Substitutions in a nanobody modelled against DinB

The target was the putative damage-inducible protein DinB from Rhodobacterales.

Target sequence: MITGAYAREMARYSRWENSQLKGFLKALPDEELTRNQGAFFGSIMGTANHLLWGDWIWISRFDKGPGPGGGIPESVSICAGLSDWLSLRDTIDDRITRWSETLGDDELTGPFSWYSAAKEEEVTKPYAQCIIHMFNHQTHHRGQLHQMLTEAGSDAPVSDLVFLPEDF

Starting nanobody, numbered sequentially rather than by an antibody scheme: QVKLQESGGGLVQPGGSLRLSCASSVPISSFFKMGWYRQAPGKQRELVAGIYKYGLTIYADSVKGRFTISRDDAKNTVFLQMNSLTTEDTAVYYCNARVLFRGGAENYWGQGTQVTVSS

Backbone model:
């Protein structure tokens, strides 16, 4: 379904997107970051928190490292403000990068199991599907953030993967 | 009622070290995150280091490699080991604890402890 090279490319793309997003978030006043725009997760900060939480919970499953705990309702509040979000975003991006660099093609044909707090049971799915899901989840919420940044009068990240710089 | 008490601040020469402690009146295992923030004169309060319930740590870029956050759940205490201090590290350092609940969060703050790096 996918290769280790696919995962490495998507990790690079994720870093590129997050690098741009950091710049646009820094340029907004705190009141714009927290204003309820009526989105599914309310505000830019709530949506950015949830995006980060999603990456954090999935990488914790993949690399067996520390996870966030809690569930989707708590996700919007994991960072109190932008400085926390920036530092946590960098830490999680580093974990995703390191994980992608050690990922071999042979393990991508097999199952992956984790305990789902939402379902209160162990869940097993194709490993490749879980990896695709993490990156697809990012794209979904980056789409929301793009719209919210535009509504706030900001520019938004270039999302076209084909323009990913070679040095990311 | 959650109370946080910082200790260990003071005057130190450049290149020196300090160890800050933050004691909690309740088990720190109940917090989503504990952390250290600092505020220099004329600046906004900023993150220094954080430690999450399950052990993940984060650091501001300005302190990576020099500062280490750690926790001792048995003592209900979080520590900040600060090495290779410079005058830019002079600030009031605040302990923070964060609890998450559905759709929101609660933050608890200590009173702060002064760290002064000066010849």
């Amino acid at each position: 379904m996918i290769t280790g090279a696919y995962a490495r490319e998507m990790a690079r793309y994720s870093r590129w997107e997050n690098s741009q997003l950091k710049g646009f978030l820094k340029a907004l006043p705190d009141e714009e970051l927290t204003r309820n725009q009526g989105a599914f997760f309310g505000s830019i900060m709530g949506t950015a928190n949830h995006l980060l939480w999603g990456d954090w919970i999935w990488i914790s499953r993949f690399d067996k490292g520390p996870g966030p705990g809690g569930g989707i309702p708590e996700s919007v509040s994991i960072c109190a403000g932008l400085s926390d979000w920036l530092s946590l975003r960098d830490t999680i991006d580093d974990r995703i990068t390191r994980w992608s660099e050690t990922l071999g093609d042979d393990e991508l044909t097999g199952p992956f199991s984790w305990y789902s707090a939402a379902k209160e049971e162990e869940v097993t799915k194709p490993y490749a599907q879980c990896i695709i899901h993490m990156f697809n989840h990012q794209t979904h919420h980056r789409g929301q953030l793009h719209q919210m940044l535009t509504e706030a009068g900001s520019d938004a990240p270039v999302s076209d993967l084909v323009f990913l710089p070679e040095d990311f | 009622q959650v109370k946080l008490q910082e200790s260990g601040g003071g005057l130190v020469q450049p290149g020196g070290s300090l160890r800050l402690s933050c004691a909690s009146s309740v088990p720190i295992s109940s917090f989503f995150k504990m952390g250290w923030y600092r505020q220099a004169p004329g600046k906004q309060r900023e993150l220094v280091a954080g430690i999450y319930k399950y052990g993940l740590t984060i650091y501001a870029d300005s302190v990576k490699g020099r500062f280490t956050i750690s926790r001792d759940d048995a003592k209900n205490t979080v520590f900040l080991q600060m090495n290779s201090l410079t005058t830019e590290d002079t600030a009031v350092y605040y302990c923070n604890a964060r609890v998450l609940f559905r759709g929101g969060a609660e933050n608890y703050w200590g009173q702060g402890t002064q760290v002064t790096v000066s010849s």

All the structures and binding effects described here were predicted by computation, not measured in a laboratory.

The predicted binding call for R98Y, in the binder's CDR3, was a loss against the starting design, which served as the first reference. Arg98 had hydrogen-bonded to the backbone of target Ser77 and rested against Ala80. Tyrosine kept both interactions and also reached target Cys79, so the contacts did not explain the loss. The reference stayed as it was.

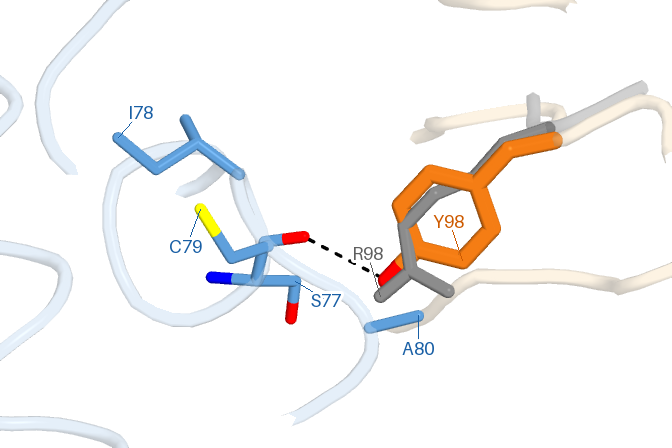
R98Y beside target Ser77, Cys79 and Ala80, with the old side chain in gray, the new one in orange and target residues in blue. Throughout, dashed lines are the polar contacts of just the one model drawn; the description keeps to bonds found in a majority of the models.

With F32N in CDR1, the binder was expected to underperform the reference. Phe32 had lain against target Trp56 and Ile78, two hydrophobic side chains. Asparagine gave up both for a hydrogen bond to the backbone of target Pro68. A small polar amide was probably poor compensation for a ring that covered nonpolar surface, and Phe32 was retained.

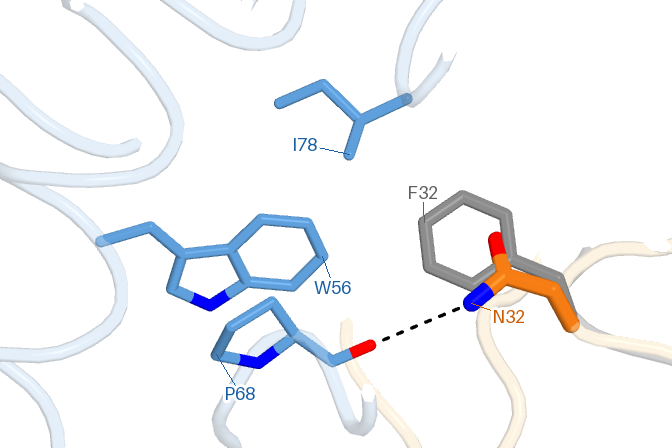
F32N with target Trp56, Pro68 and Ile78.

The Y54G variant, altered in CDR2, was predicted to perform on par with the reference. Tyr54 had only grazed the target loop from Pro66 to Gly69, and glycine kept just a faint contact with Pro66. Removing a whole ring at no clear cost suggested that it contributed little in this design. The substitution was not adopted.

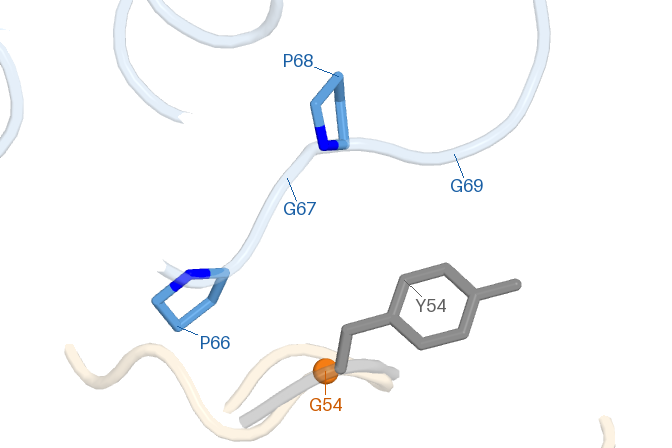
Y54G along the target loop from Pro66 to Gly69.

For L100K in CDR3, the computed call was a large loss. Leu100 had nestled against target Glu74, Ser77 and Ile78, whereas the lysine variant could not be placed reliably on the target, leaving its contacts unknown. A neighboring glutamate can make lysine look attractive, but a charged group is costly to take out of water, and this site probably needed leucine's nonpolar bulk. Leu100 stayed.

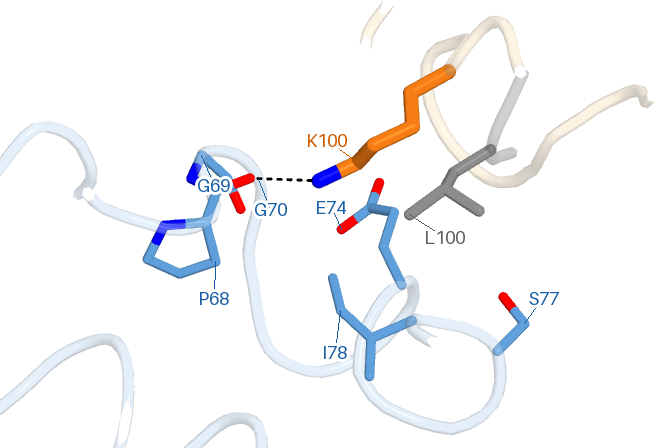
L100K with target residues including Glu74, Ser77 and Ile78.

With Y52F in CDR2, the binder was predicted to outbind the reference. Both rings sat against target Trp56 and Leu88, so the partners were unchanged and only the hydroxyl was gone. That hydroxyl had made no hydrogen bond to the target, and removing it plausibly spared the cost of holding a polar group against a hydrophobic patch. This variant became the reference.

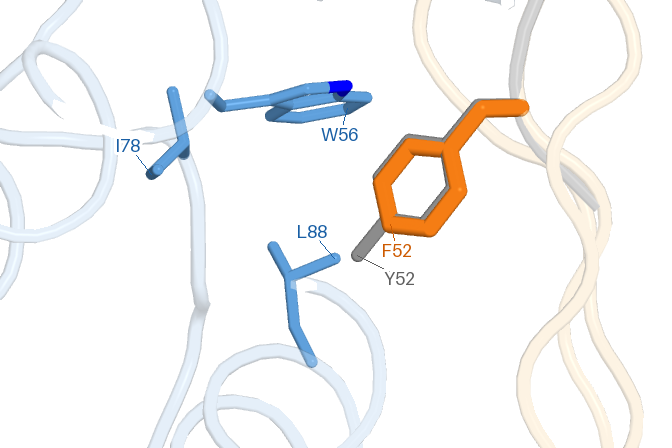
Y52F with target Trp56, Ile78 and Leu88.

The A105G variant, altered in CDR3, performed better than the new reference in the predictions. Alanine and glycine each only brushed target Ser77, so direct contact offered no explanation. Glycine allows backbone angles that alanine disfavors, but whether that mattered here was unclear. The reference now carried Y52F+A105G.

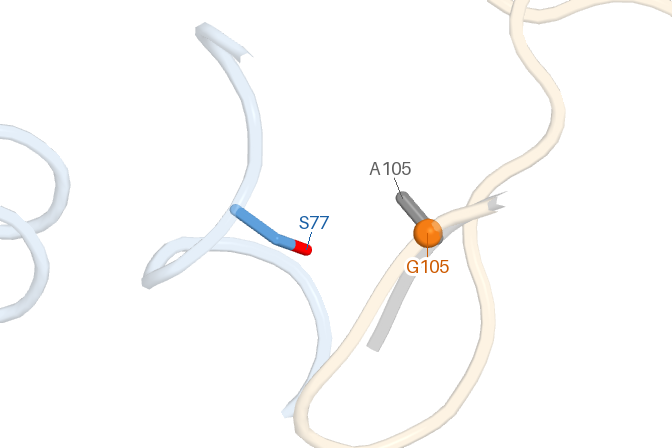
A105G near target Ser77.

The predicted call for Y54S was a loss. In the current reference, binder Tyr54 leaned on target Pro68 and Gly69. Serine instead met Pro66 and hydrogen-bonded to the backbone of Gly67. Loss of the ring was an incomplete explanation, since glycine had been tolerated in the starting design, and the cause remained uncertain. As with F32N, a new hydrogen bond did not ensure a better design, and the variant was dropped.

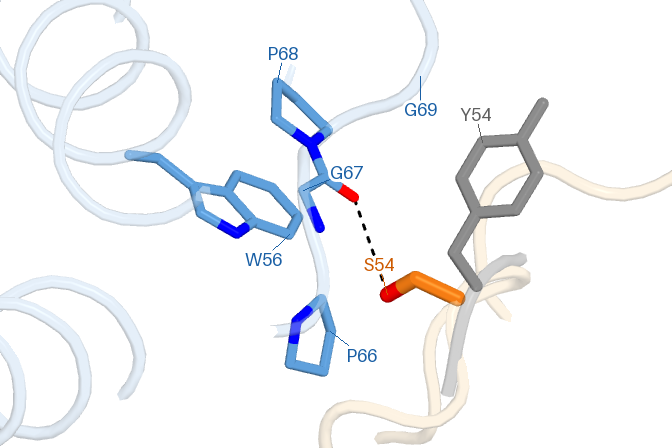
Y54S with target Trp56 and the loop from Pro66 to Gly69.

With Y54F, the binder was expected to track the reference closely. Phenylalanine skimmed target Pro66 through Gly69, where tyrosine had sat more firmly on Pro68 and Gly69. Neither the hydroxyl nor that closer fit appeared to matter much, and the reference was unchanged.

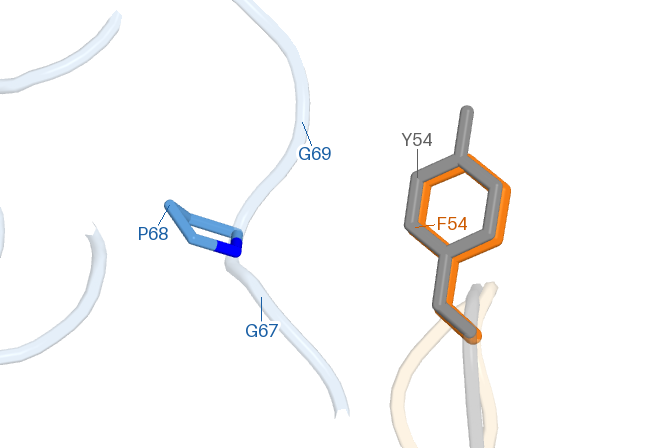
Y54F beside target Gly67, Pro68 and Gly69.

The F32H variant was modelled as performing on par with the reference. Histidine lost phenylalanine's contact with target Trp56, but stayed against Ile78 and hydrogen-bonded to its backbone. Asparagine, by comparison, had let go of Ile78 and fared worse. This suggested that binder position 32 could accept some polarity if a flat ring still covered Ile78. Phe32 remained in the reference.

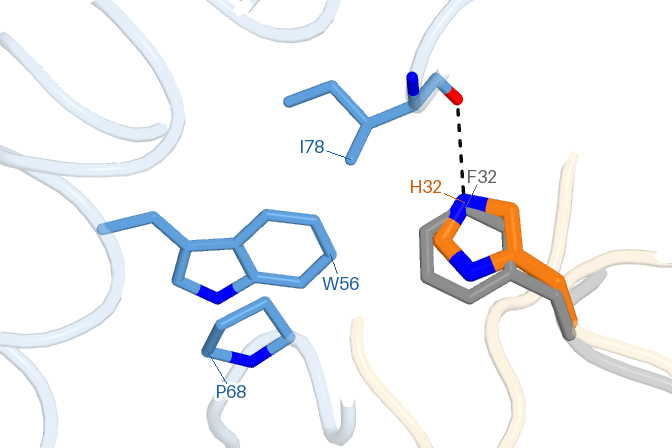
F32H with target Trp56, Pro68 and Ile78.

The computed call for F101Q+R102N+G105P, all in CDR3, was a large loss. Beforehand, binder Arg102 had rested on target Pro73, Phe101 had lightly touched Pro73, Glu74 and Ser77, and Gly105 had grazed Ser77. No trustworthy bound arrangement emerged for the variant. Replacing two large side chains while stiffening the backbone may have disrupted the loop, but no single substitution could be blamed. None was kept.

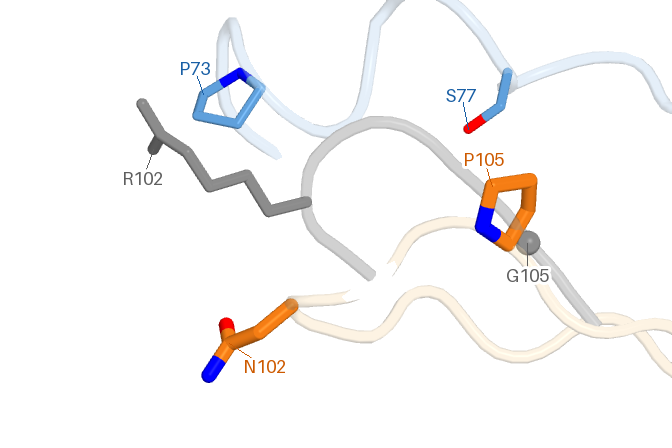
The R102N and G105P substitutions with target Pro73 and Ser77.

With F32R, the binder was predicted to fall far short of the reference. Arginine left target Trp56 and Ile78, hydrogen-bonded to the backbones of Pro68 and Gly69, and formed a salt bridge with Glu74. Elsewhere, the backbone of binder Tyr59 gained a hydrogen bond to target Ser87, while binder Leu56 lost its contact with target Pro66. Polar interactions must compete with water, and these apparently could not repay the loss of a ring against Ile78. The variant was discarded.

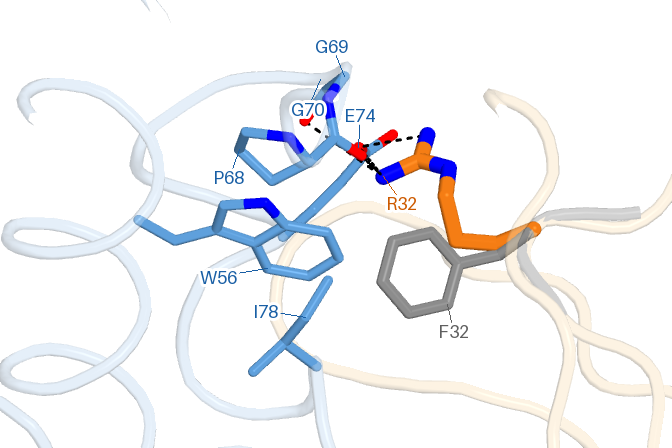
F32R with target Trp56, Pro68, Gly69, Glu74 and Ile78.

The F32Y+Y54E+R98Y variant, with a substitution in each CDR, was predicted to perform better than the reference. Tyr32 no longer met target Trp56, but kept a ring on Ile78 while also lying against Pro68 and hydrogen-bonding to its backbone. Glu54 exchanged tyrosine's hold on target Pro68 and Gly69 for glancing contact with Pro66 and Gly67. Tyr98 preserved arginine's interactions with target Ser77 and Ala80. Farther away, the backbones of binder Leu47 and Tyr59 gained hydrogen bonds to target Ser83 and Ser87, respectively.

Tyr32 offered an appealing explanation, since it combined a ring with a hydrogen bond, but it was never tested alone and the gain belonged to the set. R98Y had been unfavorable by itself, so its effect either depended on the surrounding sequence or was outweighed here. All three substitutions entered the reference alongside Y52F+A105G.

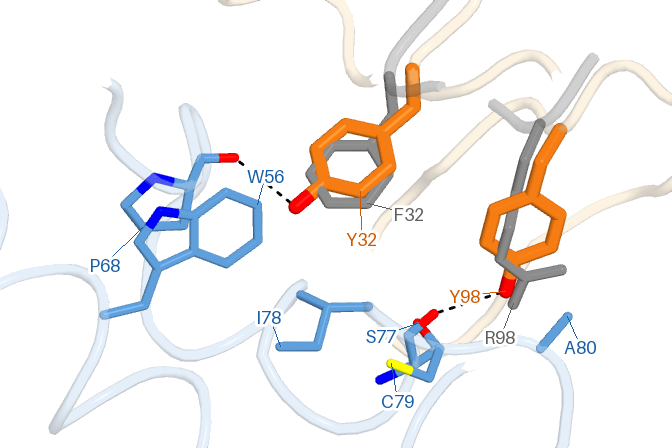
The F32Y and R98Y substitutions with target Trp56, Pro68, Ser77, Ile78 and Ala80.

The predicted call for L100I was no change. Isoleucine occupied leucine's place against target Glu74, Ser77 and Ile78. Taken with the lysine result, this suggested that hydrophobic character mattered more here than where the side chain branched. The reference kept Leu100.

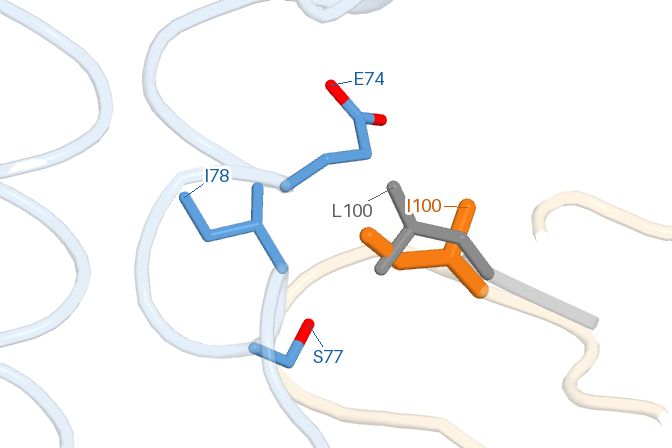
L100I with target Glu74, Ser77 and Ile78.

With E54Y, which restored the original residue, the binder was expected to stay level with the reference. Glutamate had only skirted target Pro66 and Gly67. Tyrosine settled back onto Pro68 and Gly69, while binder Leu56 lost contact with target Pro66. The reversal implied that Y54E had not been essential to the gain from the triple substitution, which pointed toward the other two. Glu54 stayed, as reverting brought no advantage.

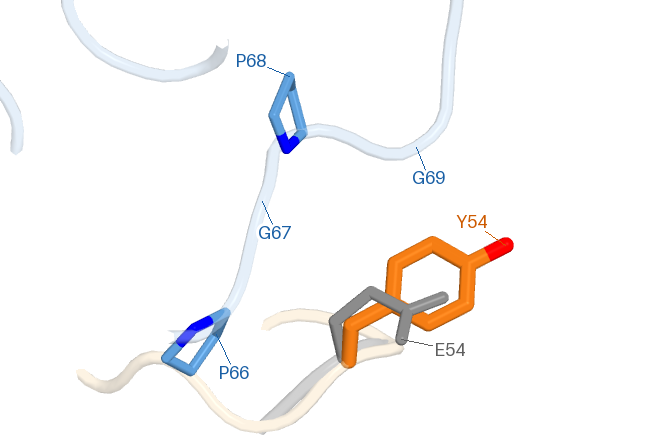
E54Y along the target loop from Pro66 to Gly69.

The R102P variant performed on par with the reference in the computation. Proline maintained arginine's contact with target Pro73 and added one with Glu74. A long, positively charged side chain therefore seemed unnecessary at this point in CDR3, where a compact nonpolar ring served about as well. Arg102 was retained.

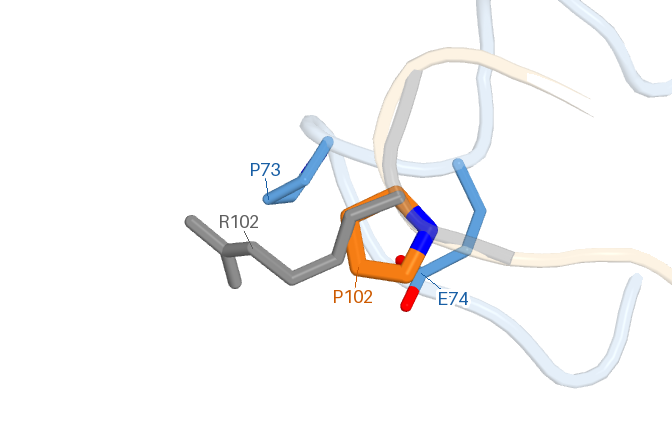
R102P beside target Pro73 and Glu74.

For L56Y+F101W+G104Y, spanning CDR2 and CDR3, the predicted call was a large loss. Tyr56 met the same target residues as leucine had, namely Trp56, Pro66 and Thr91. Binder Phe101 had brushed target Glu74 and Ser77, and the backbone of binder Gly104 had hydrogen-bonded to Ser77, but neither replacement held any lasting contact with the target. Added bulk may have distorted CDR3, although a poor fit of Tyr56 could not be excluded. The set was rejected.

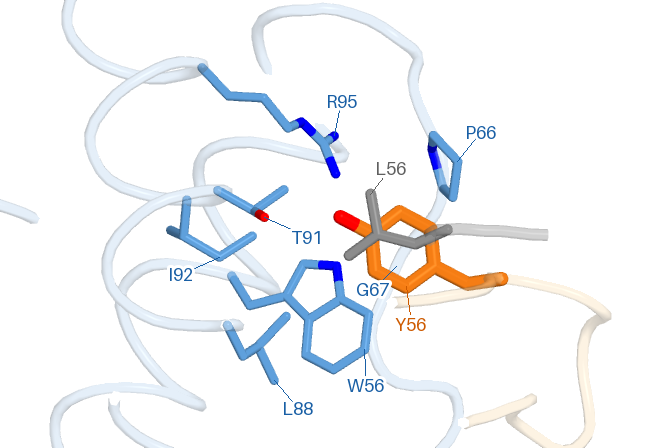
L56Y with target residues including Trp56, Pro66 and Thr91.

With G105P alone, the binder was predicted to track the reference closely. Proline pressed against target Ser77, which glycine had only grazed, and binder Phe101 gained contacts with target Gly70 and Glu74. In exchange, binder Arg102 left target Pro73, and the backbone hydrogen bonds from binder Gly103 to Pro73 and from binder Gly104 to Ser77 disappeared. The loop seemed to have found a different, comparably good arrangement. Tolerance of rigid proline argued against flexibility alone as the reason A105G had helped. Gly105 was kept.

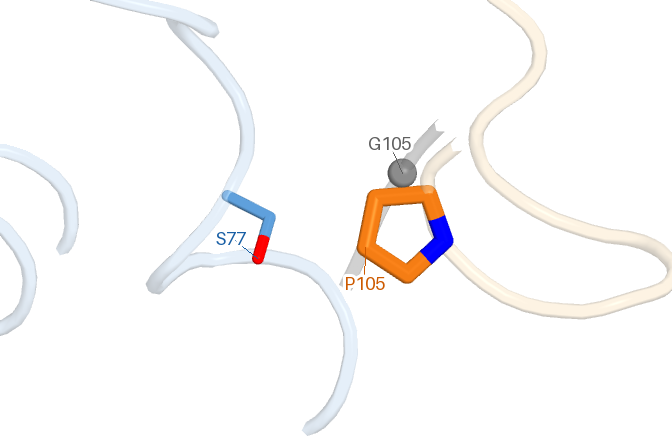
G105P near target Ser77.

The best design overall carried F32Y+Y52F+Y54E+R98Y+A105G. It was predicted to be a far better binder than the starting nanobody, and its interface was modelled with confidence.

Final sequence: QVKLQESGGGLVQPGGSLRLSCASSVPISSFYKMGWYRQAPGKQRELVAGIFKEGLTIYADSVKGRFTISRDDAKNTVFLQMNSLTTEDTAVYYCNAYVLFRGGGENYWGQGTQVTVSS

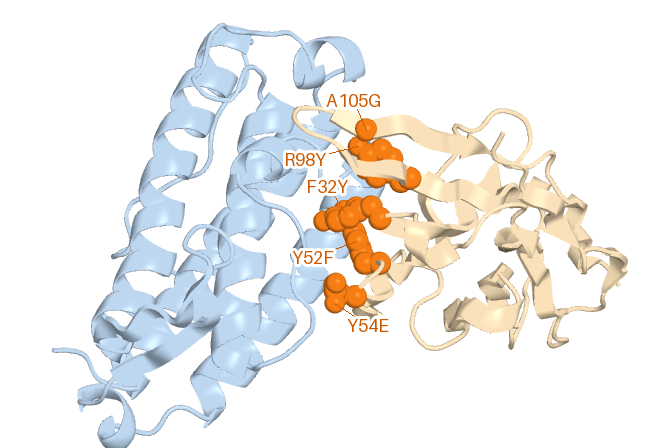
The whole final complex, with the target in pale blue, the binder in pale orange and the side chains that differ from the start as orange spheres.

Taken together, the predictions favored a binder that covered the target's hydrophobic side chains and added hydrogen bonds around them. On the target helices, binder Phe52, Leu56 and Ile58 shared a surface formed by Trp56, Ser87, Leu88 and Thr91, with phenylalanine preferred to tyrosine at position 52. Binder Lys33 formed a salt bridge with target Asp84, binder Tyr37 hydrogen-bonded to the same residue, and the backbones of binder Leu47 and Tyr59 bonded to target Ser83 and Ser87. These four positions were never varied, nor were Ile58 and Asp61, the latter lying near the like charge of target Asp90, so their preferences remained untested.

Along the target's long loop, the predictions favored an aromatic ring at binder position 32 against target Ile78, with tyrosine in the best design, and leucine or isoleucine at position 100. Glycine was preferred to alanine at 105, where proline was also tolerated on its own. Tyr98 was supported only in designs that also had Tyr32. Position 102 accepted proline, and position 54 accepted several residues, though serine fared worse. The predictions disfavored asparagine and especially arginine at 32, lysine at 100, and both combinations that changed several residues between 101 and 105 at once. Above all, they argued against giving up nonpolar contact with target Ile78 in exchange for extra polar bonds.